The binder covered a broad surface, built mostly of beta strands, on a beta-lactamase-inhibitor-like PepSY-like domain-containing protein from an unclassified Verrucomicrobiae bacterium. Exposed hydrophobic side chains lined much of this surface, with a cluster of acidic residues to one side. The binder was a 63-residue miniprotein with two helices.

Target sequence: MKKQFVLDLSANLLGSTFTSVRAEGVSLKQCPEPVRETIHHHCHPGQIDGVNAVRAKDRLLYVVEIDRPGAGERMLHVSGDGSLLRIVDQIGLRDLPRPVKAALHPFLGEGNRFDGADRVISENRTEYHVDFDLIDEVDLHLVIGEGGEILRHREEADF

Starting binder sequence: QRRRSRRDLMRMLLRAFRREAAEEVEEEMEEEEGDEEEVEERRRRRLRRLEITFIFALGYLLQ

This is the structural model for those sequences.
């Protein structure tokens, strides 16, 4: 990944305390050994596109982008101590589990356009983030559990 | 007793993030050639994945 982003968060709810979140690109050599081992374990057969160290206070999160030839892009969320927190894989409609596809059925046949999906794997659950471009220029964002339960539903006007 | 919803703070931060992310991704996409629909699809995909990351990062880093 070639882009760095810097995000400053201003939080005034707790008595004028500022909290900043910063992200910067780092090389693999700059990552702690436990983080490097986790990255190597989960990047094959892909190529590491980039690593961003995201920090706030005294905590670190490594966001790893992996380009997988012939497969969707993979992203890893790795803690500063090397624990794998999440895997986010770009997937297509055909890659969705049957219960998830069934939950999407009302949206698939109405001139709406499937706009992409990500499979988000964490320690305790797998969730599917699915986007549609609805016929009335409304963006639909769904978060669906692997059993087909709709966990979040958000519509947004396309302006 | 807490009166201001943590939800309101998260909404504010998410809006600010979406604005900044959209600007950065648009700048990134200006260097790309291709069909207008394909570029827009890549832009939306990039934004979705950044948002997934941002929401997680907030929850993880600011516990």
């Amino acid at each position: 990944m070639k882009k760095q982003f810097v995000l400053d968060l201003s939080a005034n709810l707790l008595g004028s305390t500022f909290t900043s979140v910063r992200a910067e690109g780092v090389s693999l050599k700059q990552c702690p050994e436990p983080v490097r081992e986790t990255i190597h374990h989960h990047c094959h057969p892909g190529q590491i596109d980039g690593v961003n160290a995201v920090r706030a206070k005294d905590r670190l999160l490594y966001v790893v982008e992996i380009d997988r030839p012939g497969a969707g892009e993979r992203m890893l969320h790795v803690s500063g101590d090397g624990s794998l927190l999440r895997i986010v894989d770009q997937i297509g409609l055909r890659d969705l589990p049957r219960p998830v596809k069934a939950a999407l059925h009302p949206f698939l046949g109405e001139g709406n356009r499937f706009d992409g999906a990500d499979r988000v794997i964490s320690e305790n659950r797998t969730e599917y983030h699915v986007d549609f471009d609805l016929i009335d220029e409304v963006d639909l964002h769904l978060v669906i559990g692997e059993g087909g339960e709709i966990l979040r539903h958000r519509e947004e006007a396309d302006f | 007793q807490r009166r201001r919803s943590r939800r309101d703070l998260m909404r504010m931060l998410l809006r600010a993030f979406r604005r900044e992310a959209a600007e950065e991704v648009e700048e990134e996409m200006e260097e790309e050639e291709g069909d207008e629909e394909e570029v827009e699809e890549r832009r939306r995909r990039r934004l979705r994945r950044l948002e997934i990351t941002f929401i997680f990062a907030l929850g993880y880093l600011l516990q």

Every structure and binding outcome described here was predicted by computer rather than measured. Each trial was compared with the reference, the best design up to that point, and all mutations were in the binder.

Trial 1, R44N/R49H, weakened the modelled interaction. Both arginines sat in the second helix, where R44 formed a salt bridge with target D115, while R49 formed one with target D118 and hydrogen-bonded to the backbone of target E73 and V88. The variant could not be placed reliably. Shorter, largely neutral side chains probably suited this acidic region less well.

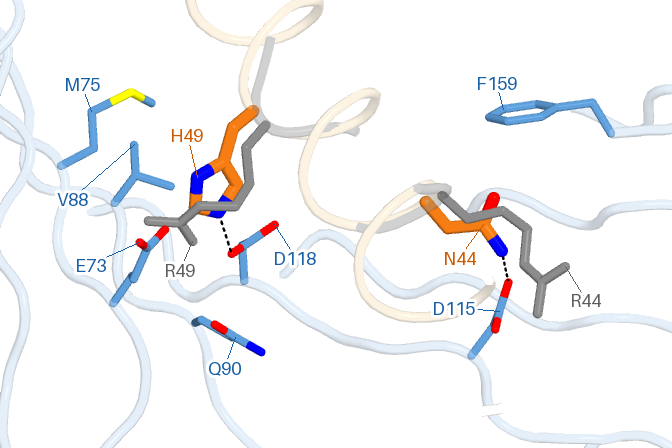
Binder R44N/R49H near target E73, V88, D115 and D118, with old side chains in gray, new ones in orange and target residues in blue. Throughout, dashed lines are the polar contacts of just the one model drawn; only those that persist from model to model count as bonds in the text.

In trial 2, E24Q/L62I left predicted affinity about the same. In the first helix, Q24 still lay against target F5 but no longer against target K3. In the C-terminal tail, I62 kept the leucine's contact with target T19 and added target V21. Neither mutation was kept.

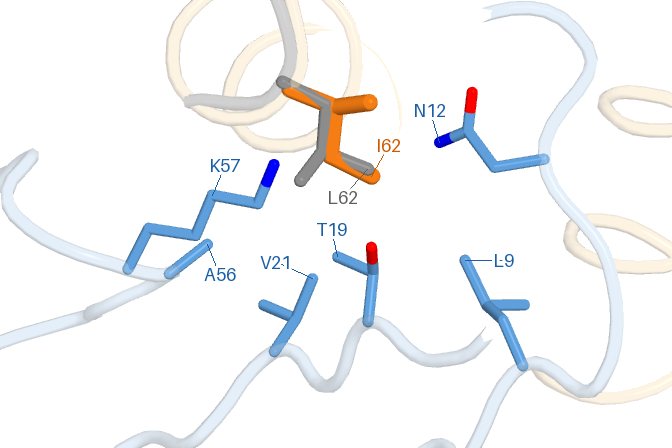
Binder L62I beside target T19, V21 and A56.

R4V/R49I, in trial 3, scored far below the reference and gave no dependable bound structure. Binder R4 had made no consistent contact, so suspicion fell on R49: an isoleucine could supply neither its salt bridge to target D118 nor its side-chain hydrogen bonds. An indirect effect of R4V remained possible.

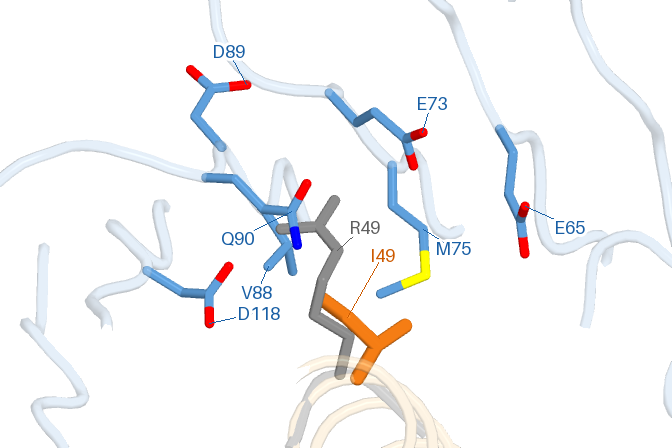
Binder R49I among target E73, V88 and D118.

With F17L/Y60W in trial 4, predicted affinity fell sharply. Binder F17 had rested on target L7, and binder Y60 on target R59, L61 and L85, with a backbone hydrogen bond to that arginine. The variant's placement was uncertain. The leucine may have covered too little surface, or the tryptophan may have been too bulky.

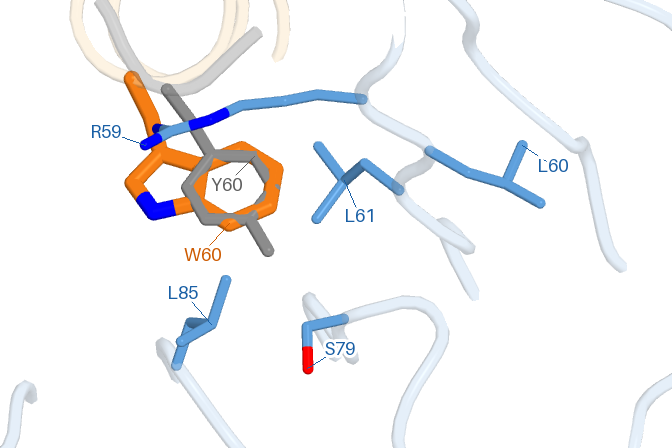
Binder Y60W beside target R59, L61 and L85.

Trial 5 introduced R44Q/F56K, and the design became much less likely to bind, by the model. The ring of binder F56 had been nestled among target L61, H77, L85 and R86. No reliable complex emerged, but a lysine there would plausibly bring a positive charge into a partly hydrophobic site beside an arginine. R44Q also removed the charge that had paired with target D115.

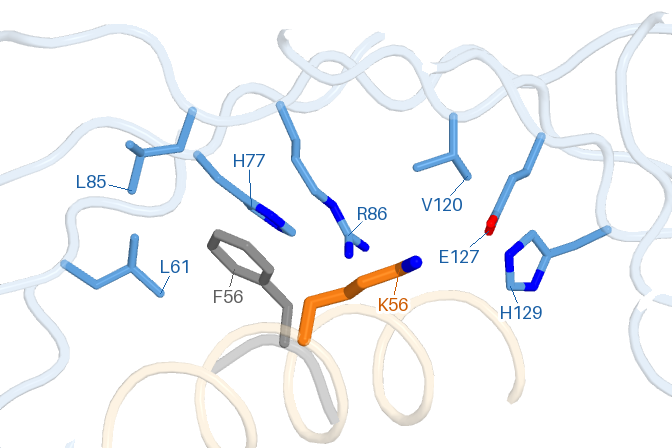
Binder F56K, overlaid on the reference pose, among target L61, H77, L85 and R86.

Trial 6, L58I/L62H, scored about level with the reference. Binder I58 settled against target V21, which the leucine had only grazed, and binder L61 also reached that valine. H62 touched target F18 and hydrogen-bonded to target T19. These extra contacts brought no clear predicted benefit, and the reference stood.

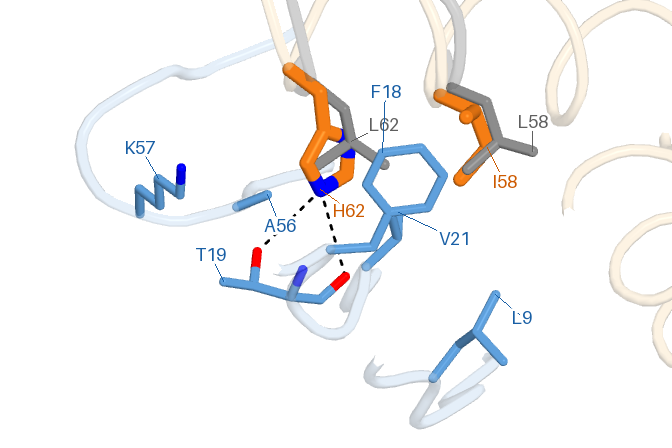
Binder L58I/L62H near target F18, T19 and V21.

The modelled interaction became far weaker with L50V/F56E in trial 7, and the binder's position was left unresolved. Binder L50 had only brushed target F5, making the loss of the well-packed F56 the likelier cause. A negative charge apparently served no better than a positive one, despite the nearby target R86.

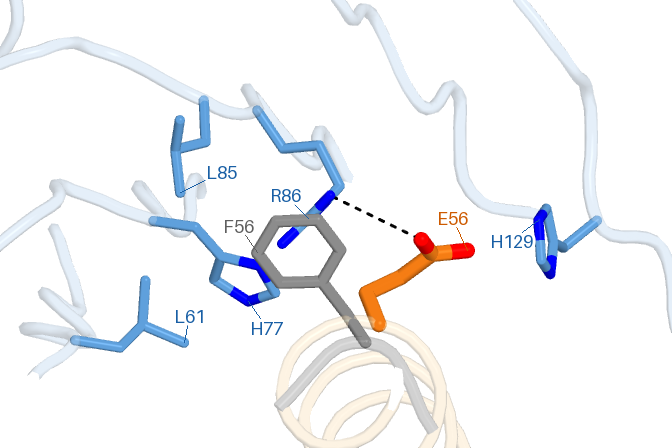
Binder F56E among target L61, H77, L85 and R86.

In trial 8, L9V/R46E lowered predicted affinity. Binder L9, in the first helix, had touched target A11 and L13, whereas the shorter valine reached only the latter. Binder R46 had formed a salt bridge with target E65, and the like-charged glutamate found no lasting partner. Either loss could have outweighed the new contacts of binder L13 with target S10 and binder E20 with target L7.

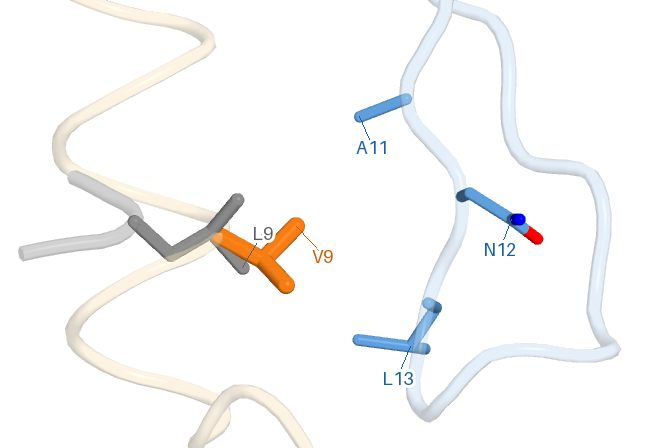
Binder L9V beside target A11, N12 and L13.

T53S/Q63P, in trial 9, strengthened the modelled interaction and became the reference. In the second helix, S53 kept the threonine's hydrogen bond to target H77 but now leaned on target M75 instead of V63. The terminal proline rested against target R59, replacing the glutamine's hydrogen bond. Binder L9, L13 and R48 gained contacts with target T19, V21 and H141, respectively, while some packing around target Q90, D115 and G116 disappeared. The smaller serine may have let the helix settle differently, though its share of the gain was not isolated.

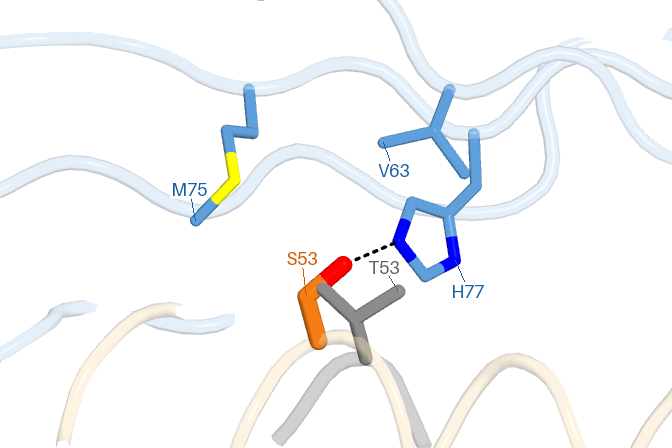
Binder T53S with target V63, M75 and H77.

Trial 10, R2M/L61W, scored far below the new reference. Binder R2 had no regular partner, but binder L61 had been surrounded by target V54, A56, R59, L60 and L61. The variant had no trustworthy placement, and the simplest inference was that tryptophan overfilled a site suited to leucine.

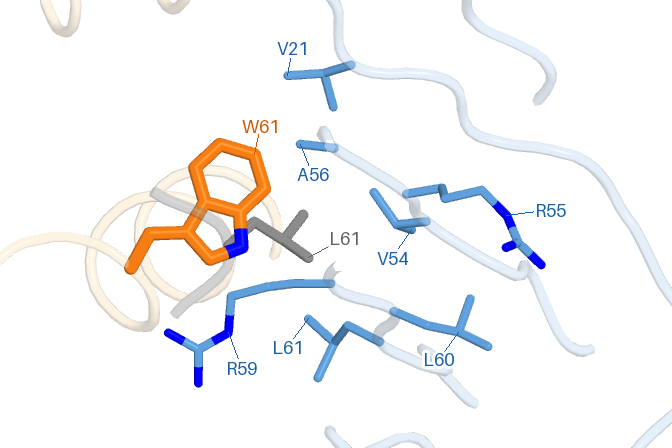
Binder L61W, overlaid on the reference pose, among target V54, A56, R59 and L60.

Predicted affinity dropped steeply with L9I/F17H in trial 11. Binder I9 kept target L13 but exchanged target T19 for A11. H17 still touched target F5 and L7 but lost target L9, and a more polar ring probably suited that hydrophobic strand poorly. Binder R48 also left target H141, and binder R49 lost its hydrogen bonds to the target backbone. A new salt bridge from binder E27 to target K3 evidently did not compensate.

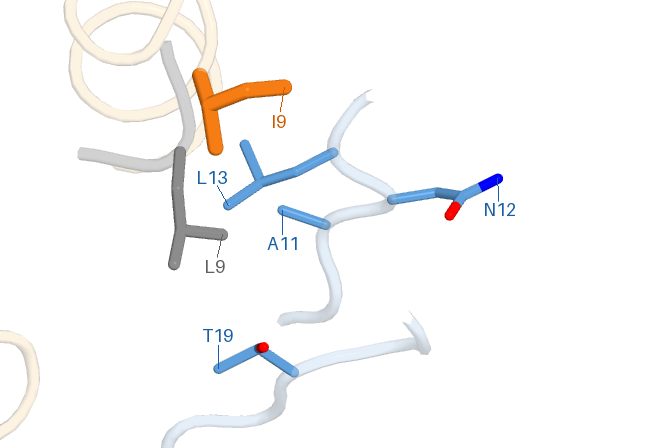
Binder L9I near target A11, L13 and T19.

Trial 12 made E20D/E24D, which left the design less likely to bind, by the model. Binder D20 kept target L7 but no longer reached target L9, while D24 stayed on target F5. Binder R48, F56 and L61 each lost a contact as well. With charge unchanged, the cost may have come from shorter side chains covering the strand less well, or from aspartate's lower helix propensity.

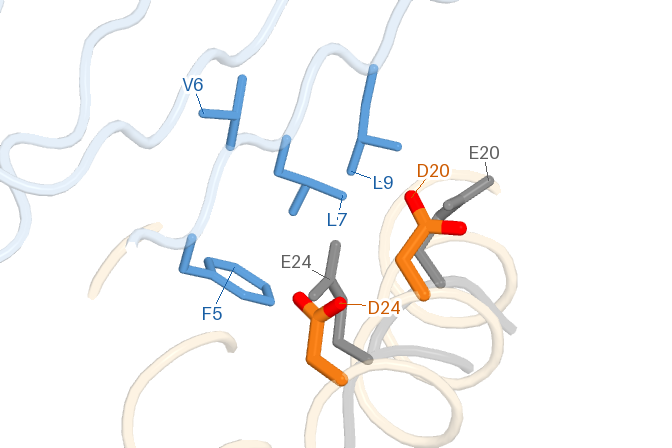
Binder E20D/E24D along target F5, V6, L7 and L9.

In trial 13, E28Q/I52D increased predicted affinity, and both mutations were carried forward. Binder E28 had touched target K3, whereas Q28 hydrogen-bonded to the backbone of target Q4 and lay against target F5. Binder I52 had pressed against target D118 and H129, while D52 formed a salt bridge with target R86, plausibly a better use of such polar surroundings. Binder L9, L13 and R45 gained contacts, and R49 lost its hydrogen bonds to the target backbone, suggesting that those bonds were dispensable.

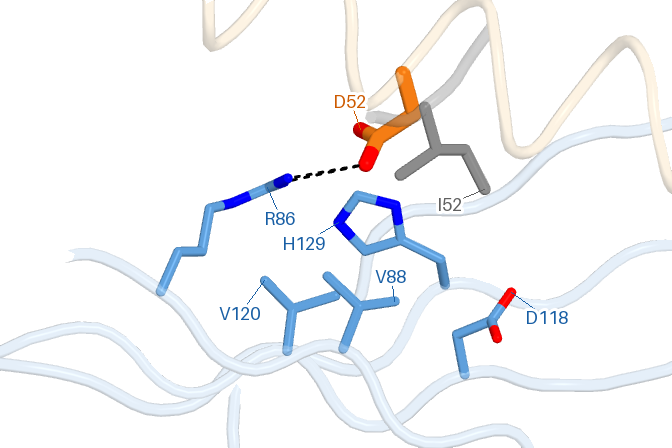
Binder I52D among target R86, D118 and H129.

F56W/L62M made the modelled interaction much weaker in trial 14. Binder W56 retained target H77, L85 and R86 and added target L61, while M62 only skimmed target T19 and A56, where the leucine had sat firmly. In the first helix, binder L9, L13 and F17 each lost a contact, although A16 gained one. The larger ring may have shifted the binder, but the local contacts did not explain so large a drop, and the methionine could have contributed.

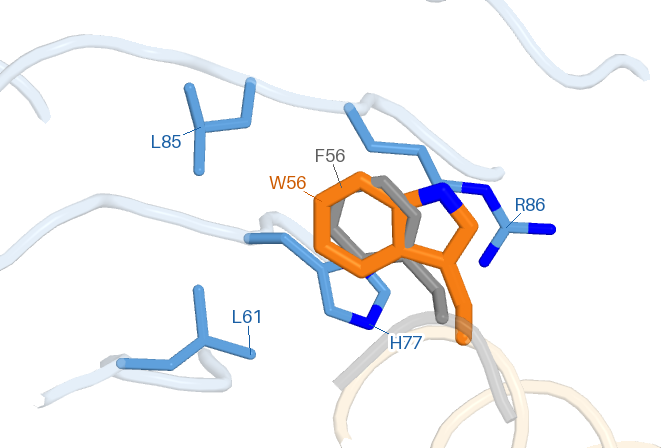
Binder F56W among target L61, H77, L85 and R86.

Trial 15, E24Q/E41R, scored above the reference and replaced it. Q24 stayed on target F5 and added a hydrogen bond to the backbone of target V6, and binder V25 joined it on F5. In the second helix, E41 had formed a salt bridge with target R113 but sat close to target D115 and D133. R41 removed that acidic clash, yet lay against the like-charged R113, which also lost its salt bridge with binder E37. Relief of repulsion may have helped on balance. E24Q had brought no gain in trial 2, but with a different partner and background, so neither mutation could take sole credit.

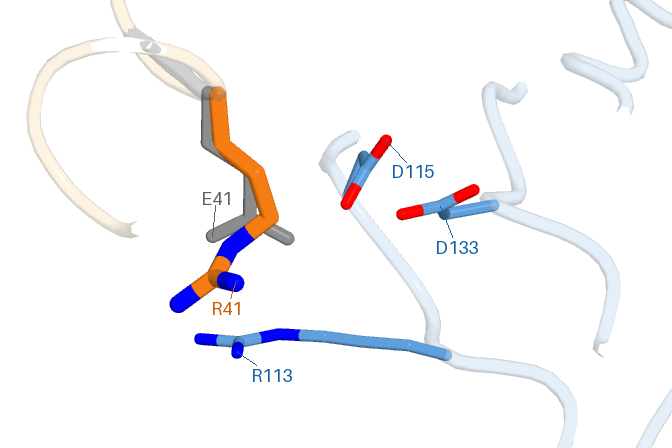
Binder E41R near target R113, D115 and D133.

With R44K/A57T in trial 16, predicted affinity hardly moved, and the reference was retained. Binder R44 had formed salt bridges with target D133 and D139, whereas K44 paired with target D158, suggesting that this acidic cluster offered a positive side chain several partners. Binder T57 made fuller contact with target V54 and L61 than the alanine had.

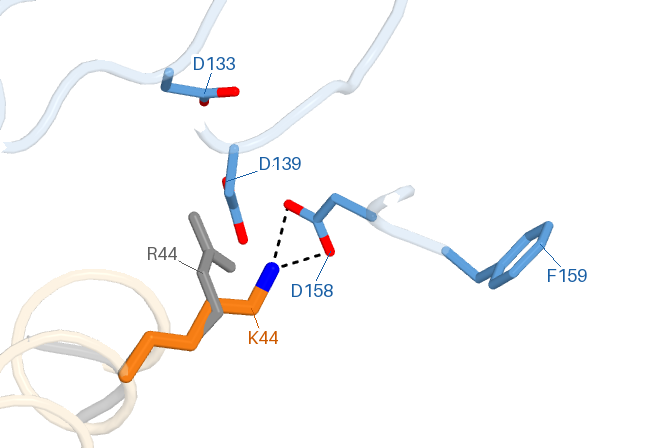
Binder R44K near target D133, D139 and D158.

Trial 17, M12I/A16Q, left the design about as likely to bind, by the model, and was not adopted. Binder I12 touched target A11 as the methionine had, while Q16 traded the alanine's contact with target L9 for a hydrogen bond to the backbone of target S10. Binder D8 gained target L13 and binder L9 lost target T19, so the exchanges may have roughly cancelled.

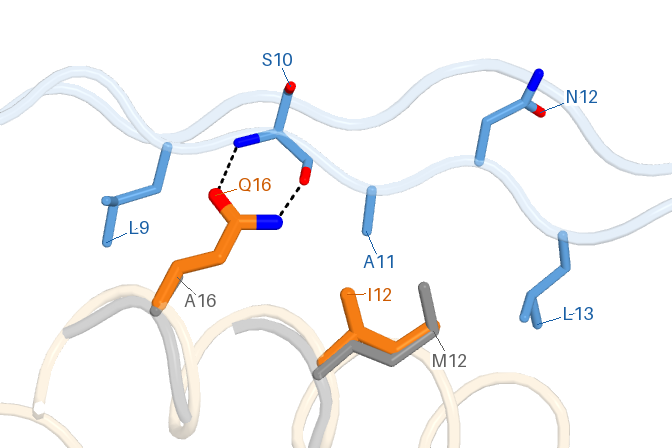
Binder M12I/A16Q along target L9, S10, A11 and L13.

The best design came from trial 15 and carried E24Q/E28Q/E41R/I52D/T53S/Q63P. It scored far above the starting binder, and its interface was predicted with confidence.

Final binder sequence: QRRRSRRDLMRMLLRAFRREAAEQVEEQMEEEEGDEEEVERRRRRRLRRLEDSFIFALGYLLP

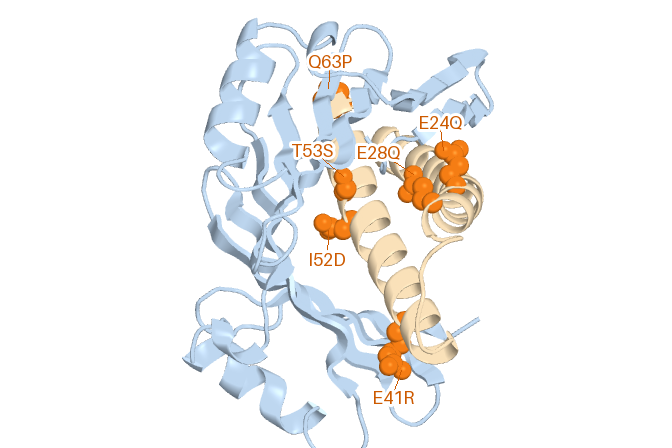
The whole final complex, with the target in pale blue, the binder in pale orange and side chains that differ from the start as orange spheres.

Because mutations came in pairs, the preferences at single positions remained inferences. Along the target strand from F5 to L13, the predictions favored hydrophobic cover from binder L9, L13 and F17, a glutamate at binder position 20, and glutamines at 24 and 28 that could bond to the target backbone. Near the binder's C terminus, they favored F56 against target H77, L85 and R86, Y60 against target R59, L61 and L85, and L61 against target V54, R59 and L60. Binder positions 12, 16, 57 and 58 appeared more tolerant, as did 62 for isoleucine or histidine.

On the polar side, the predictions favored positive side chains at binder positions 44, 45, 46, 48 and 49, facing target E65, E73, D118, D131, D133 and D139. They also favored the designs with arginine at binder position 41, aspartate at 52 to pair with target R86, and serine at 53 to bond with target H77. In the binder, they argued against removing the charge at 49, reversing it at 46, placing either charge at 56, replacing L9 or F17, shortening side chains at 20 and 24 together, and enlarging 56, 60 or 61 to tryptophan.